The target is Immunity protein 51 of a polymorphic toxin system from Chitinophagaceae.

Target sequence: MERLSLEKETVHLDYTREGIPESVKNFRPNVFRDGDMYHCILGCDGDTAVFGSGNSIEEALLEWDHAYQDKMKK

Starting antibody Fv, with heavy (H:) and light (L:) chains each numbered sequentially: VH: QVQLVQSGAEVKKPGASVKVSCKASGYDFTRLYIHWVRQAPGQGLEWMGETYVYVGRTTYNEKFKGKATMTRDTSTSTAYMELSSLRSEDTAVYYCTIHRRYRPEDTYWGQGTLVTVSS VL: DIVMTQTPLSLSVTPGQPASISCRSSQSLLFIFGINFLEWYLQKPGQSPKLLIYKASKRASGVPDRFSGSGSGTGFTLKISRVEAEDVGVYYCFQSKYNPHTFGGGTKLEIK

Structure prediction before any mutation:
């Protein structure tokens, strides 16, 4: 497992906020900032993990939710 | 199948503005990141910015802030890029693209729109 | 901004011979799980760019197996094992790890 770089910063979500997808509330994927990009990730390898990213926390969570839902259809 | 169809070529005088359209089909438009890429004549590709369609948020390359305005209309599945205060150096082909960094295999490009700025 | 430096600027290759194009990034494009946010595009004359390689080494759908990508971190290579006439155009590397996303300056491939 590669370690996160020193530029990465964990994001602590307030799960009571409006706009948090139900999937994110349920599974609580890791959310962090790397540079000016936000990432939302659940899993332990590149083939099976679910990824989302965006220019804001909201975008990363929504993209993660979309990826999660697409995976569940399979 | 996913398709991006852009508006036709434009010829403008310096100081004018132009609005290029990019109509998407074959995919849920609201789930898209739409990017704009510039290619000046005989030159390379340059990323201008992106719009996350679901929320309508645009992130600009700083170089193009104030020059470009990127918007979208979900009811017509169309993204727009407006260039203001045109100068001759804005002469280029402008592409819209669909791209996601974690799923780059699903990348699609429009056919490009030539914008010519001449006196 | 991440600077993407391609070499050479142009190649003239006899059909059937190999070609190799290098791309260096000013910062590492390596991410967790060994993912590199590096892509290769080919723009054939008069056409829009098309994706060839993504995540440094994976071929896009429909791309012949004579195209291969390698590298990690700051150094990447696109190889064509046997160049064909249809491979003519300009090749670009592209990074999407950081904003602004940036392209390399391009490498023009011609047939000798």
């Amino acid at each position: 497992m590669e370690r996160l770089s020193l530029e990465k910063e964990t994001v602590h979500l307030d799960y009571t906020r409006e706009g948090i997808p139900e999937s994110v509330k349920n599974f609580r994927p890791n959310v962090f900032r790397d540079g000016d990009m936000y990432h939302c990730i659940l899993g332990c390898d590149g083939d099976t993990a679910v990824f989302g990213s965006g220019n804001s926390i909201e975008e990363a969570l929504l993209e993660w939710d979309h990826a999660y839902q697409d995976k569940m259809k399979k | 199948q996913v398709q991006l169809v852009q508006s036709g070529a434009e010829v403008k005088k310096p100081g004018a503005s132009v609005k290029v359209s990019c109509k998407a089909s074959g995919y849920d438009f609201t789930r898209l990141y739409i990017h704009w890429v510039r290619q000046a004549p005989g030159q390379g590709l340059e990323w201008m910015g992106e719009t996350y369609v679901y929320v309508g948020r645009t992130t600009y390359n700083e170089k193009f802030k104030g020059k470009a305005t990127m918007t979208r209309d979900t009811s017509t599945s169309t993204a727009y890029m407006e260039l203001s205060s045109l100068r001759s150096e804005d002469t280029a082909v402008y592409y819209c693209t669909i791209h996601r960094r974690y799923r780059p295999e699903d990348t699609y490009w429009g056919q490009g729109t030539l914008v010519t700025v001449s006196s | 901004d991440i600077v993407m430096t391609q070499t050479p600027l142009s190649l003239s290759v006899t059909p059937g011979q190999p070609a190799s194009i290098s791309c260096r990034s000013s910062q590492s494009l390596l991410f967790i799980f060994g993912i590199n946010f590096l892509e290769w595009y080919l723009q054939k004359p008069g056409q829009s760019p098309k994706l060839l390689i993504y995540k440094a080494s994976k071929r896009a759908s429909g791309v012949p197996d004579r195209f291969s990508g390698s590298g990690s971190g700051t150094g990447f290579t696109l190889k064509i094992s046997r160049v064909e006439a249809e491979d003519v155009g300009v090749y670009y590397c592209f990074q999407s790890k950081y904003n602004p996303h940036t392209f390399g300056g391009g490498t023009k491939l011609e047939i000798k």

All structures and binding changes here are computer predictions, not lab measurements.

## Mutant 1

Problem: How do tyrosine in place of L:Phe31 and threonine in place of L:Ile32 look for binding?

Solution: Very poor; predicted binding deteriorates sharply. Both original residues rest against target Ile41, and L:Phe31 also meets target Phe32 and His39. The mutant cannot be placed reliably, so we can only infer that added hydroxyls suit this largely greasy patch badly.

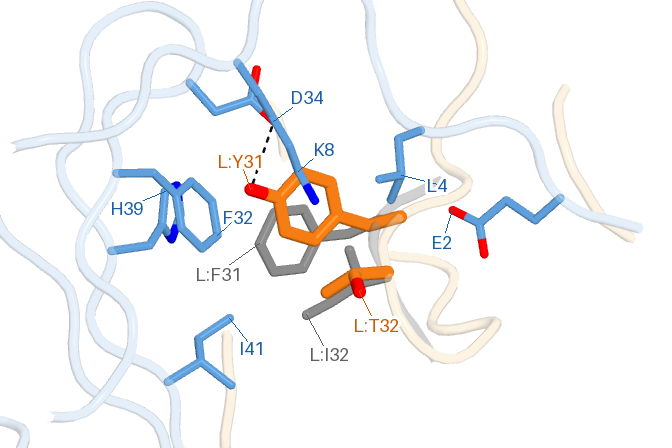
Tyrosine in place of L:Phe31 and threonine in place of L:Ile32 near target Phe32, His39 and Ile41, with old side chains gray, new ones orange and target residues blue. In every panel, a dashed line is a polar contact in that particular model; the discussion ignores those that don't recur across predictions.

## Mutant 2

Problem: Do aspartate in place of H:Tyr52 and lysine in place of H:Arg101 make the association less stable?

Solution: Yes, the modelled association becomes far less stable. H:Tyr52 originally lies against target Glu59, Leu62 and Glu63, hydrogen-bonding to the last, while H:Arg101 contacts target Met37 and Ser53. No trustworthy complex emerges, but repulsion between aspartate and the glutamates is plausible.

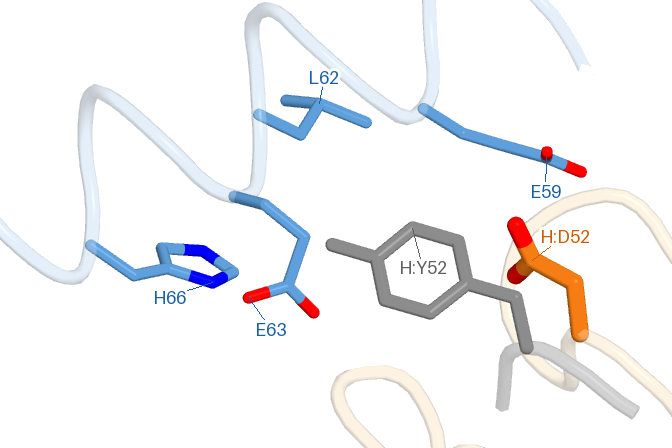
Aspartate in place of H:Tyr52, with target Glu59, Leu62 and Glu63.

## Mutant 3

Problem: With arginine in place of H:Tyr52 and tyrosine in place of H:Arg57, is the effect on affinity positive, negative or null?

Solution: Negative, the prediction says. H:Arg52 forms salt bridges with target Glu59 and Glu63, while H:Tyr57 trades a bridge to that same Glu59 for packing. Hydrogen bonds to target Ser53 and Asn55 disappear elsewhere, suggesting that matching charges cannot offset a disturbed fit.

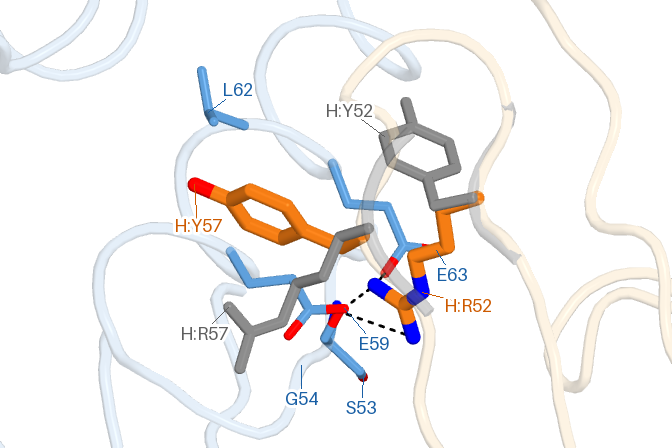
Arginine in place of H:Tyr52 and tyrosine in place of H:Arg57 near target Glu59 and Glu63, with the old binder overlaid on the new pose.

## Mutant 4

Problem: True or false: glutamate in place of H:Asp106 and valine in place of L:His101 make a weaker binder.

Solution: False, it is predicted to bind more strongly and becomes the parent sequence. Neither position steadily touches the target, before or after, and contacts with target Ser53 and Ile41 are lost elsewhere. The contacts do not explain the gain.

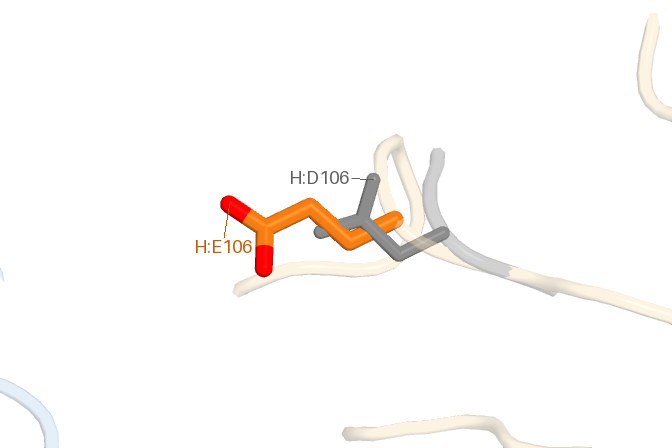
Glutamate in place of H:Asp106, with no target residue close enough to draw.

## Mutant 5

Problem: Should we expect lysine in place of H:Tyr52 and serine in place of L:Gly34 to leave binding intact or change it?

Solution: Expect a change, much for the worse. One salt bridge to target Glu59 replaces the tyrosine's broad contacts, and two hydrogen bonds to target Asn55 vanish nearby. Neither L:Gly34 nor its replacement steadily contacts the target, so the missing ring is the likelier cause, though serine could alter its loop.

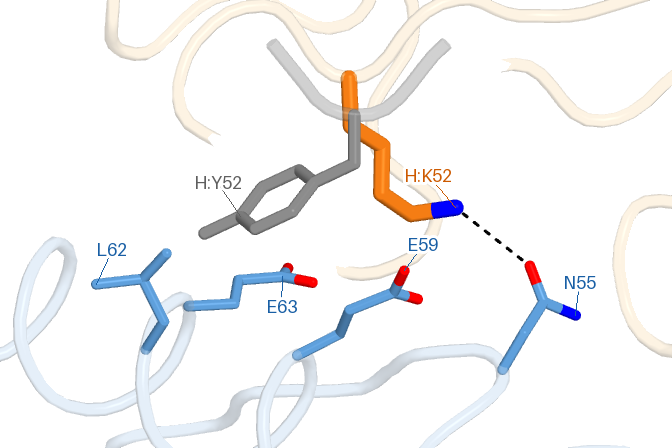
Lysine in place of H:Tyr52, with target Asn55, Glu59 and Glu63.

## Mutant 6

Problem: Methionine in place of H:Tyr102 would impair recognition of the target. True?

Solution: Not true; predicted recognition improves, and this mutation joins the parent sequence. Tyrosine hydrogen-bonds to target His39 and lies along target Phe51 to Ser53. Methionine keeps only the Phe51 contact, while L:Phe31 regains target Ile41. A flexible, nonpolar side chain may fit this surface more comfortably.

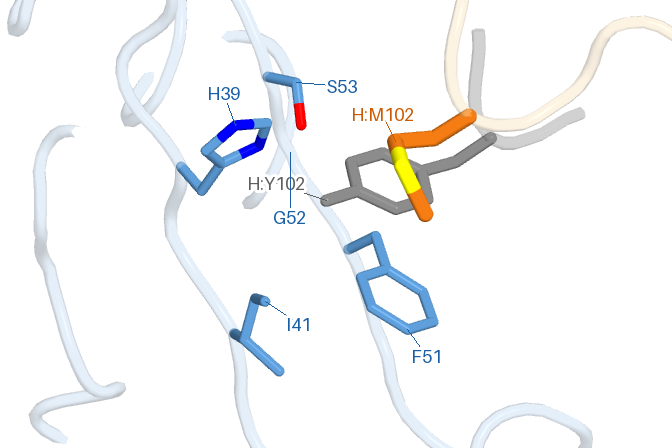
Methionine in place of H:Tyr102, with target His39, Phe51 and Ser53.

## Mutant 7

Problem: How does binding look with tyrosine in place of both L:Phe31 and L:Phe33?

Solution: Poor; computed binding falls steeply. L:Tyr31 exchanges target Asp34 and Ile41 for Phe51. L:Tyr33 keeps its predecessor's contacts and adds others, including a hydrogen bond to target Gly43's backbone. Burying hydroxyls may cost more than it returns, although neither mutation is tested alone.

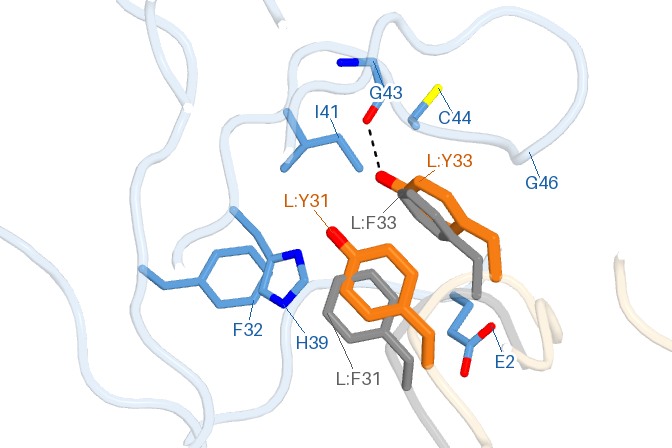
Tyrosine in place of L:Phe31 and L:Phe33, with target Phe32, Ile41 and Gly43.

## Mutant 8

Problem: Do aspartate in place of H:Glu50 and isoleucine in place of H:Val55 destabilize the complex?

Solution: No, predicted stability is about the same, and the parent sequence stays. The shorter acid still hydrogen-bonds to target Asn55. Isoleucine leans on target Glu58, which valine only grazes, without evident net benefit.

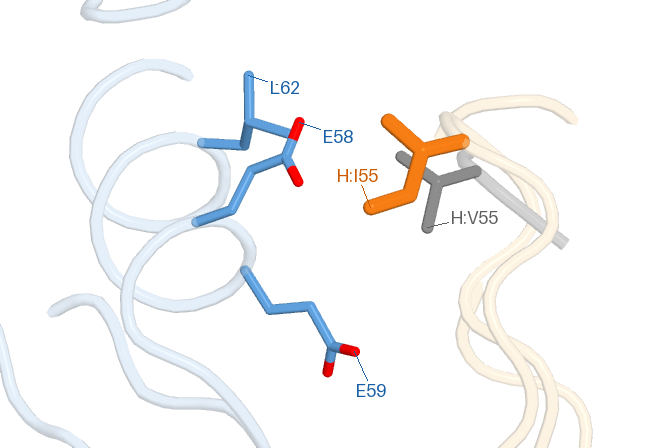
Isoleucine in place of H:Val55, with target Glu58, Glu59 and Leu62.

## Mutant 9

Problem: Do methionine in place of L:Tyr98 and lysine in place of L:Asn99 affect affinity positively, negatively or not at all?

Solution: Negatively, as modelled. L:Met98, like the tyrosine, merely brushes the target. L:Lys99 keeps a hydrogen bond to target Asn55 but loses asparagine's packing and backbone hydrogen bond with target Asp36, which may contribute to the decline.

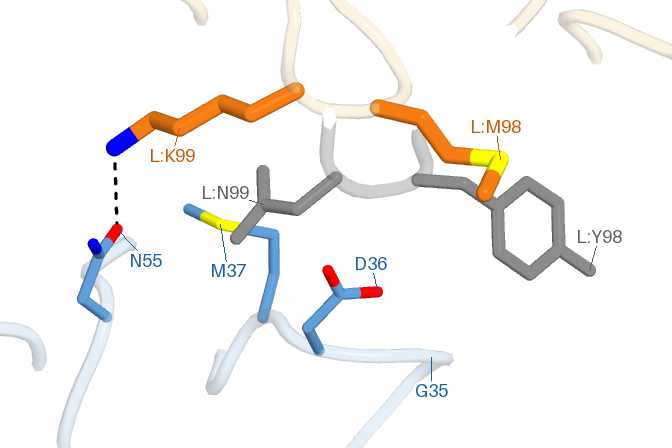
Methionine in place of L:Tyr98 and lysine in place of L:Asn99, with target Asp36 and Asn55.

## Mutant 10

Problem: True or false: lysine in place of H:Arg31 and arginine in place of H:Tyr54 weaken binding.

Solution: False; predicted binding barely shifts, and neither mutation is kept. H:Lys31 loses arginine's hydrogen bonds but still touches target His66, and H:Arg54 takes over the contact with target Leu62. Both positions seem tolerant.

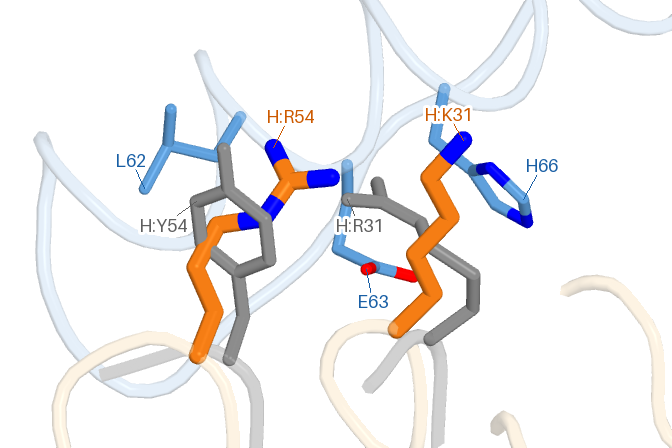
Lysine in place of H:Arg31 and arginine in place of H:Tyr54, with target Leu62 and His66.

## Mutant 11

Problem: Should lysine in place of H:Tyr52 and leucine in place of L:Phe33 leave binding intact or change it?

Solution: They change it, and the prediction is far worse. Leucine preserves phenylalanine's contacts with target Cys44 to Gly46 and Phe51. Lysine bridges to target Glu59 but again gives up Leu62 and Glu63. That echo of mutant 5 points toward the lost tyrosine, without clearing leucine.

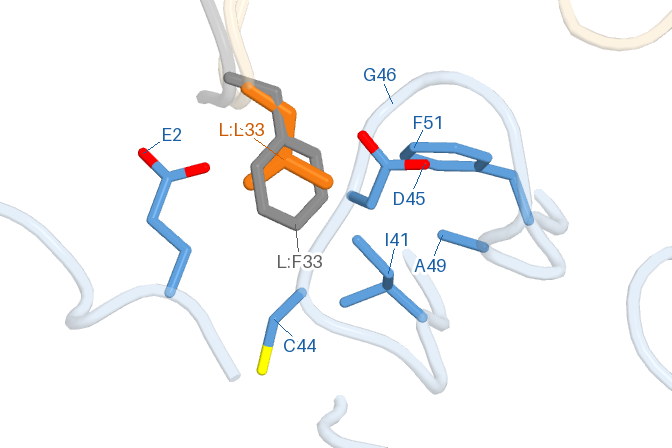
Leucine in place of L:Phe33, with target Cys44, Gly46 and Phe51.

## Mutant 12

Problem: Tryptophan in place of L:Tyr98 and phenylalanine in place of L:Asn99 would impair recognition. True?

Solution: True, modelled recognition suffers. Tryptophan sits more firmly against target Gly35. Phenylalanine retains the contacts with target Asp36, but its ring cannot hydrogen-bond to target Asn55. Together with mutant 9, this suggests that asparagine is useful because it serves both partners.

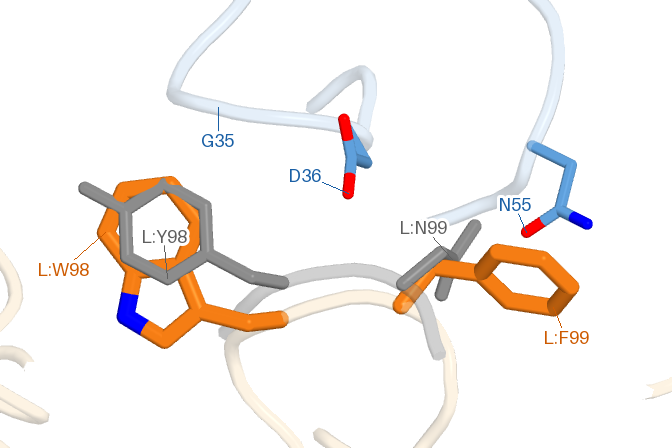
Tryptophan in place of L:Tyr98 and phenylalanine in place of L:Asn99, with target Gly35, Asp36 and Asn55.

## Mutant 13

Problem: How do aspartate in place of H:Arg31 and lysine in place of H:Arg100 look for binding?

Solution: Unremarkable, with predicted binding unchanged, so the parent sequence stands. H:Asp31 still hydrogen-bonds to target His66, despite approaching the like charges of target Glu63 and Asp70. H:Lys100 preserves the salt bridge to target Glu63, so either positive side chain may serve there.

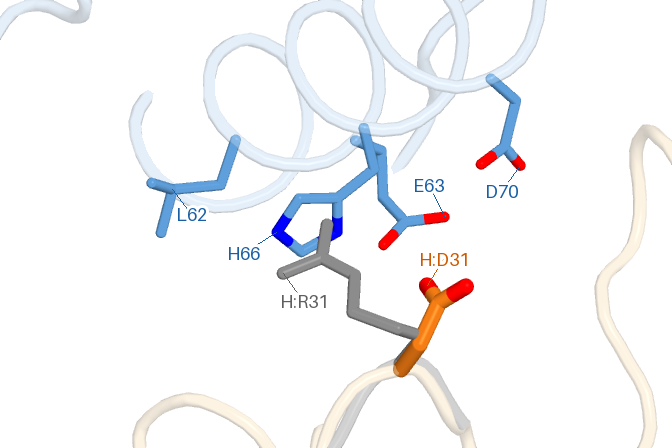
Aspartate in place of H:Arg31, with target Glu63, His66 and Asp70.

## Mutant 14

Problem: Do alanine in place of H:Leu32 and glutamine in place of L:Pro100 make the association less stable?

Solution: No, the computed association grows more stable, and both mutations enter the parent sequence. Neither position has a steady target contact in either version. Elsewhere, H:Arg57 gains a hydrogen bond to target Asn55 as H:Glu50 loses one, and L:Phe31 reaches target Phe51. The benefit may come indirectly, through loop shape.

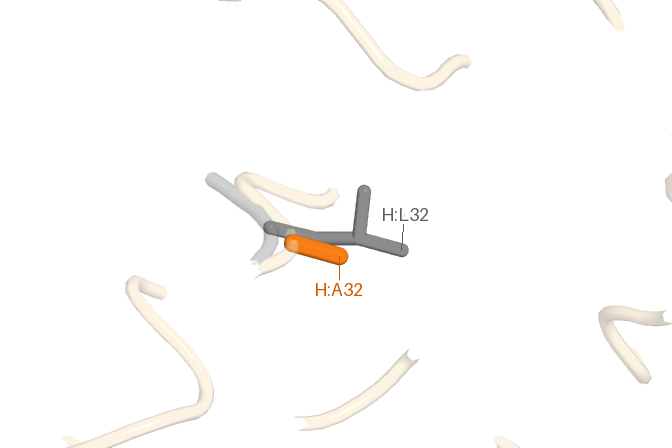
Alanine in place of H:Leu32, with no target residue near enough to show.

## Mutant 15

Problem: With arginine in place of H:Tyr33 and methionine in place of L:Lys97, is the effect on affinity positive, negative or null?

Solution: The predicted effect is negative. Arginine replaces tyrosine's packing against target Glu59 and Glu63 with salt bridges, and H:Tyr52 loses its hold on the latter. Uncharged methionine forfeits the bridge to target Asp34. Either mutation could be responsible.

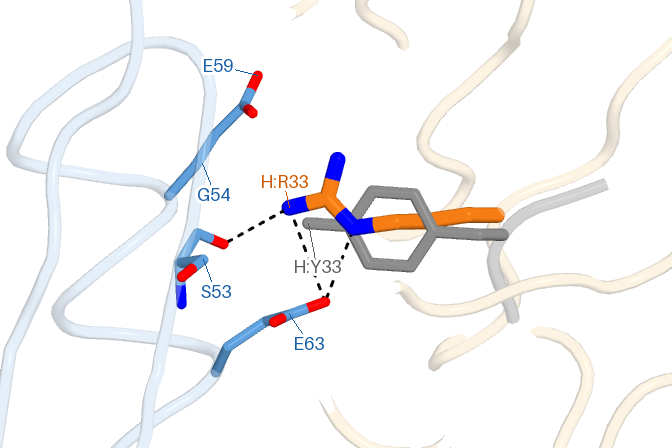
Arginine in place of H:Tyr33, with target Ser53, Glu59 and Glu63.

## What the predictions favor

The best design is mutant 14: VH: QVQLVQSGAEVKKPGASVKVSCKASGYDFTRAYIHWVRQAPGQGLEWMGETYVYVGRTTYNEKFKGKATMTRDTSTSTAYMELSSLRSEDTAVYYCTIHRRMRPEETYWGQGTLVTVSS VL: DIVMTQTPLSLSVTPGQPASISCRSSQSLLFIFGINFLEWYLQKPGQSPKLLIYKASKRASGVPDRFSGSGSGTGFTLKISRVEAEDVGVYYCFQSKYNQVTFGGGTKLEIK

It combines the mutations from mutants 4, 6 and 14 and is predicted to bind far better than the start, with a confidently modelled interface.

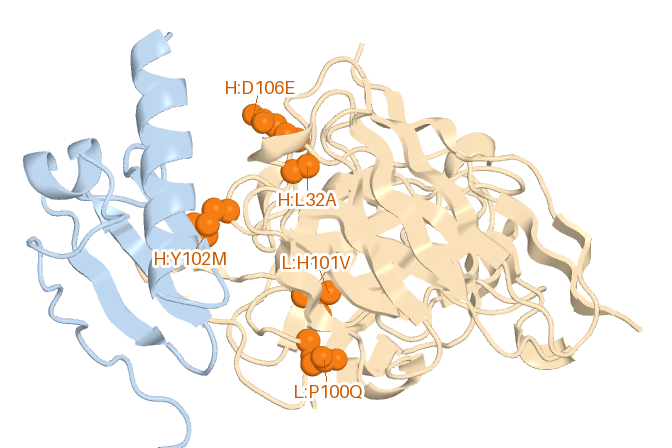
The final complex, with the target pale blue, the binder pale orange and side chains that differ from the start as orange spheres.

At the target's acidic helix, the predictions favor H:Tyr33 and H:Tyr52, which combine ring packing with hydrogen bonding around target Glu59 and Glu63. Positive charge sits well at H:Arg57, H:Arg100 and H:Arg103, paired with target Glu59, Glu63 and Asp70 respectively. Avoid charged replacements for the two tyrosines: every mutant carrying one fares worse, though each also carries a second mutation.

Around target Phe32, Ile41 and Phe51, they favor the nonpolar side chains of L:Phe31, L:Ile32, L:Phe33, L:Ile35 and H:Met102. Hydroxyls appear unwelcome here, and the methionine is the only mutation shown to help by itself.

Along the target's polar edge, they favor the compact amide of L:Asn99 between target Asp36 and Asn55 over longer or bulkier substitutes, and probably the charge of L:Lys97 opposite target Asp34. H:Arg31, H:Tyr54 and H:Val55 look more forgiving. Positions outside the contact surface also deserve attention, since two of the three predicted gains arise there.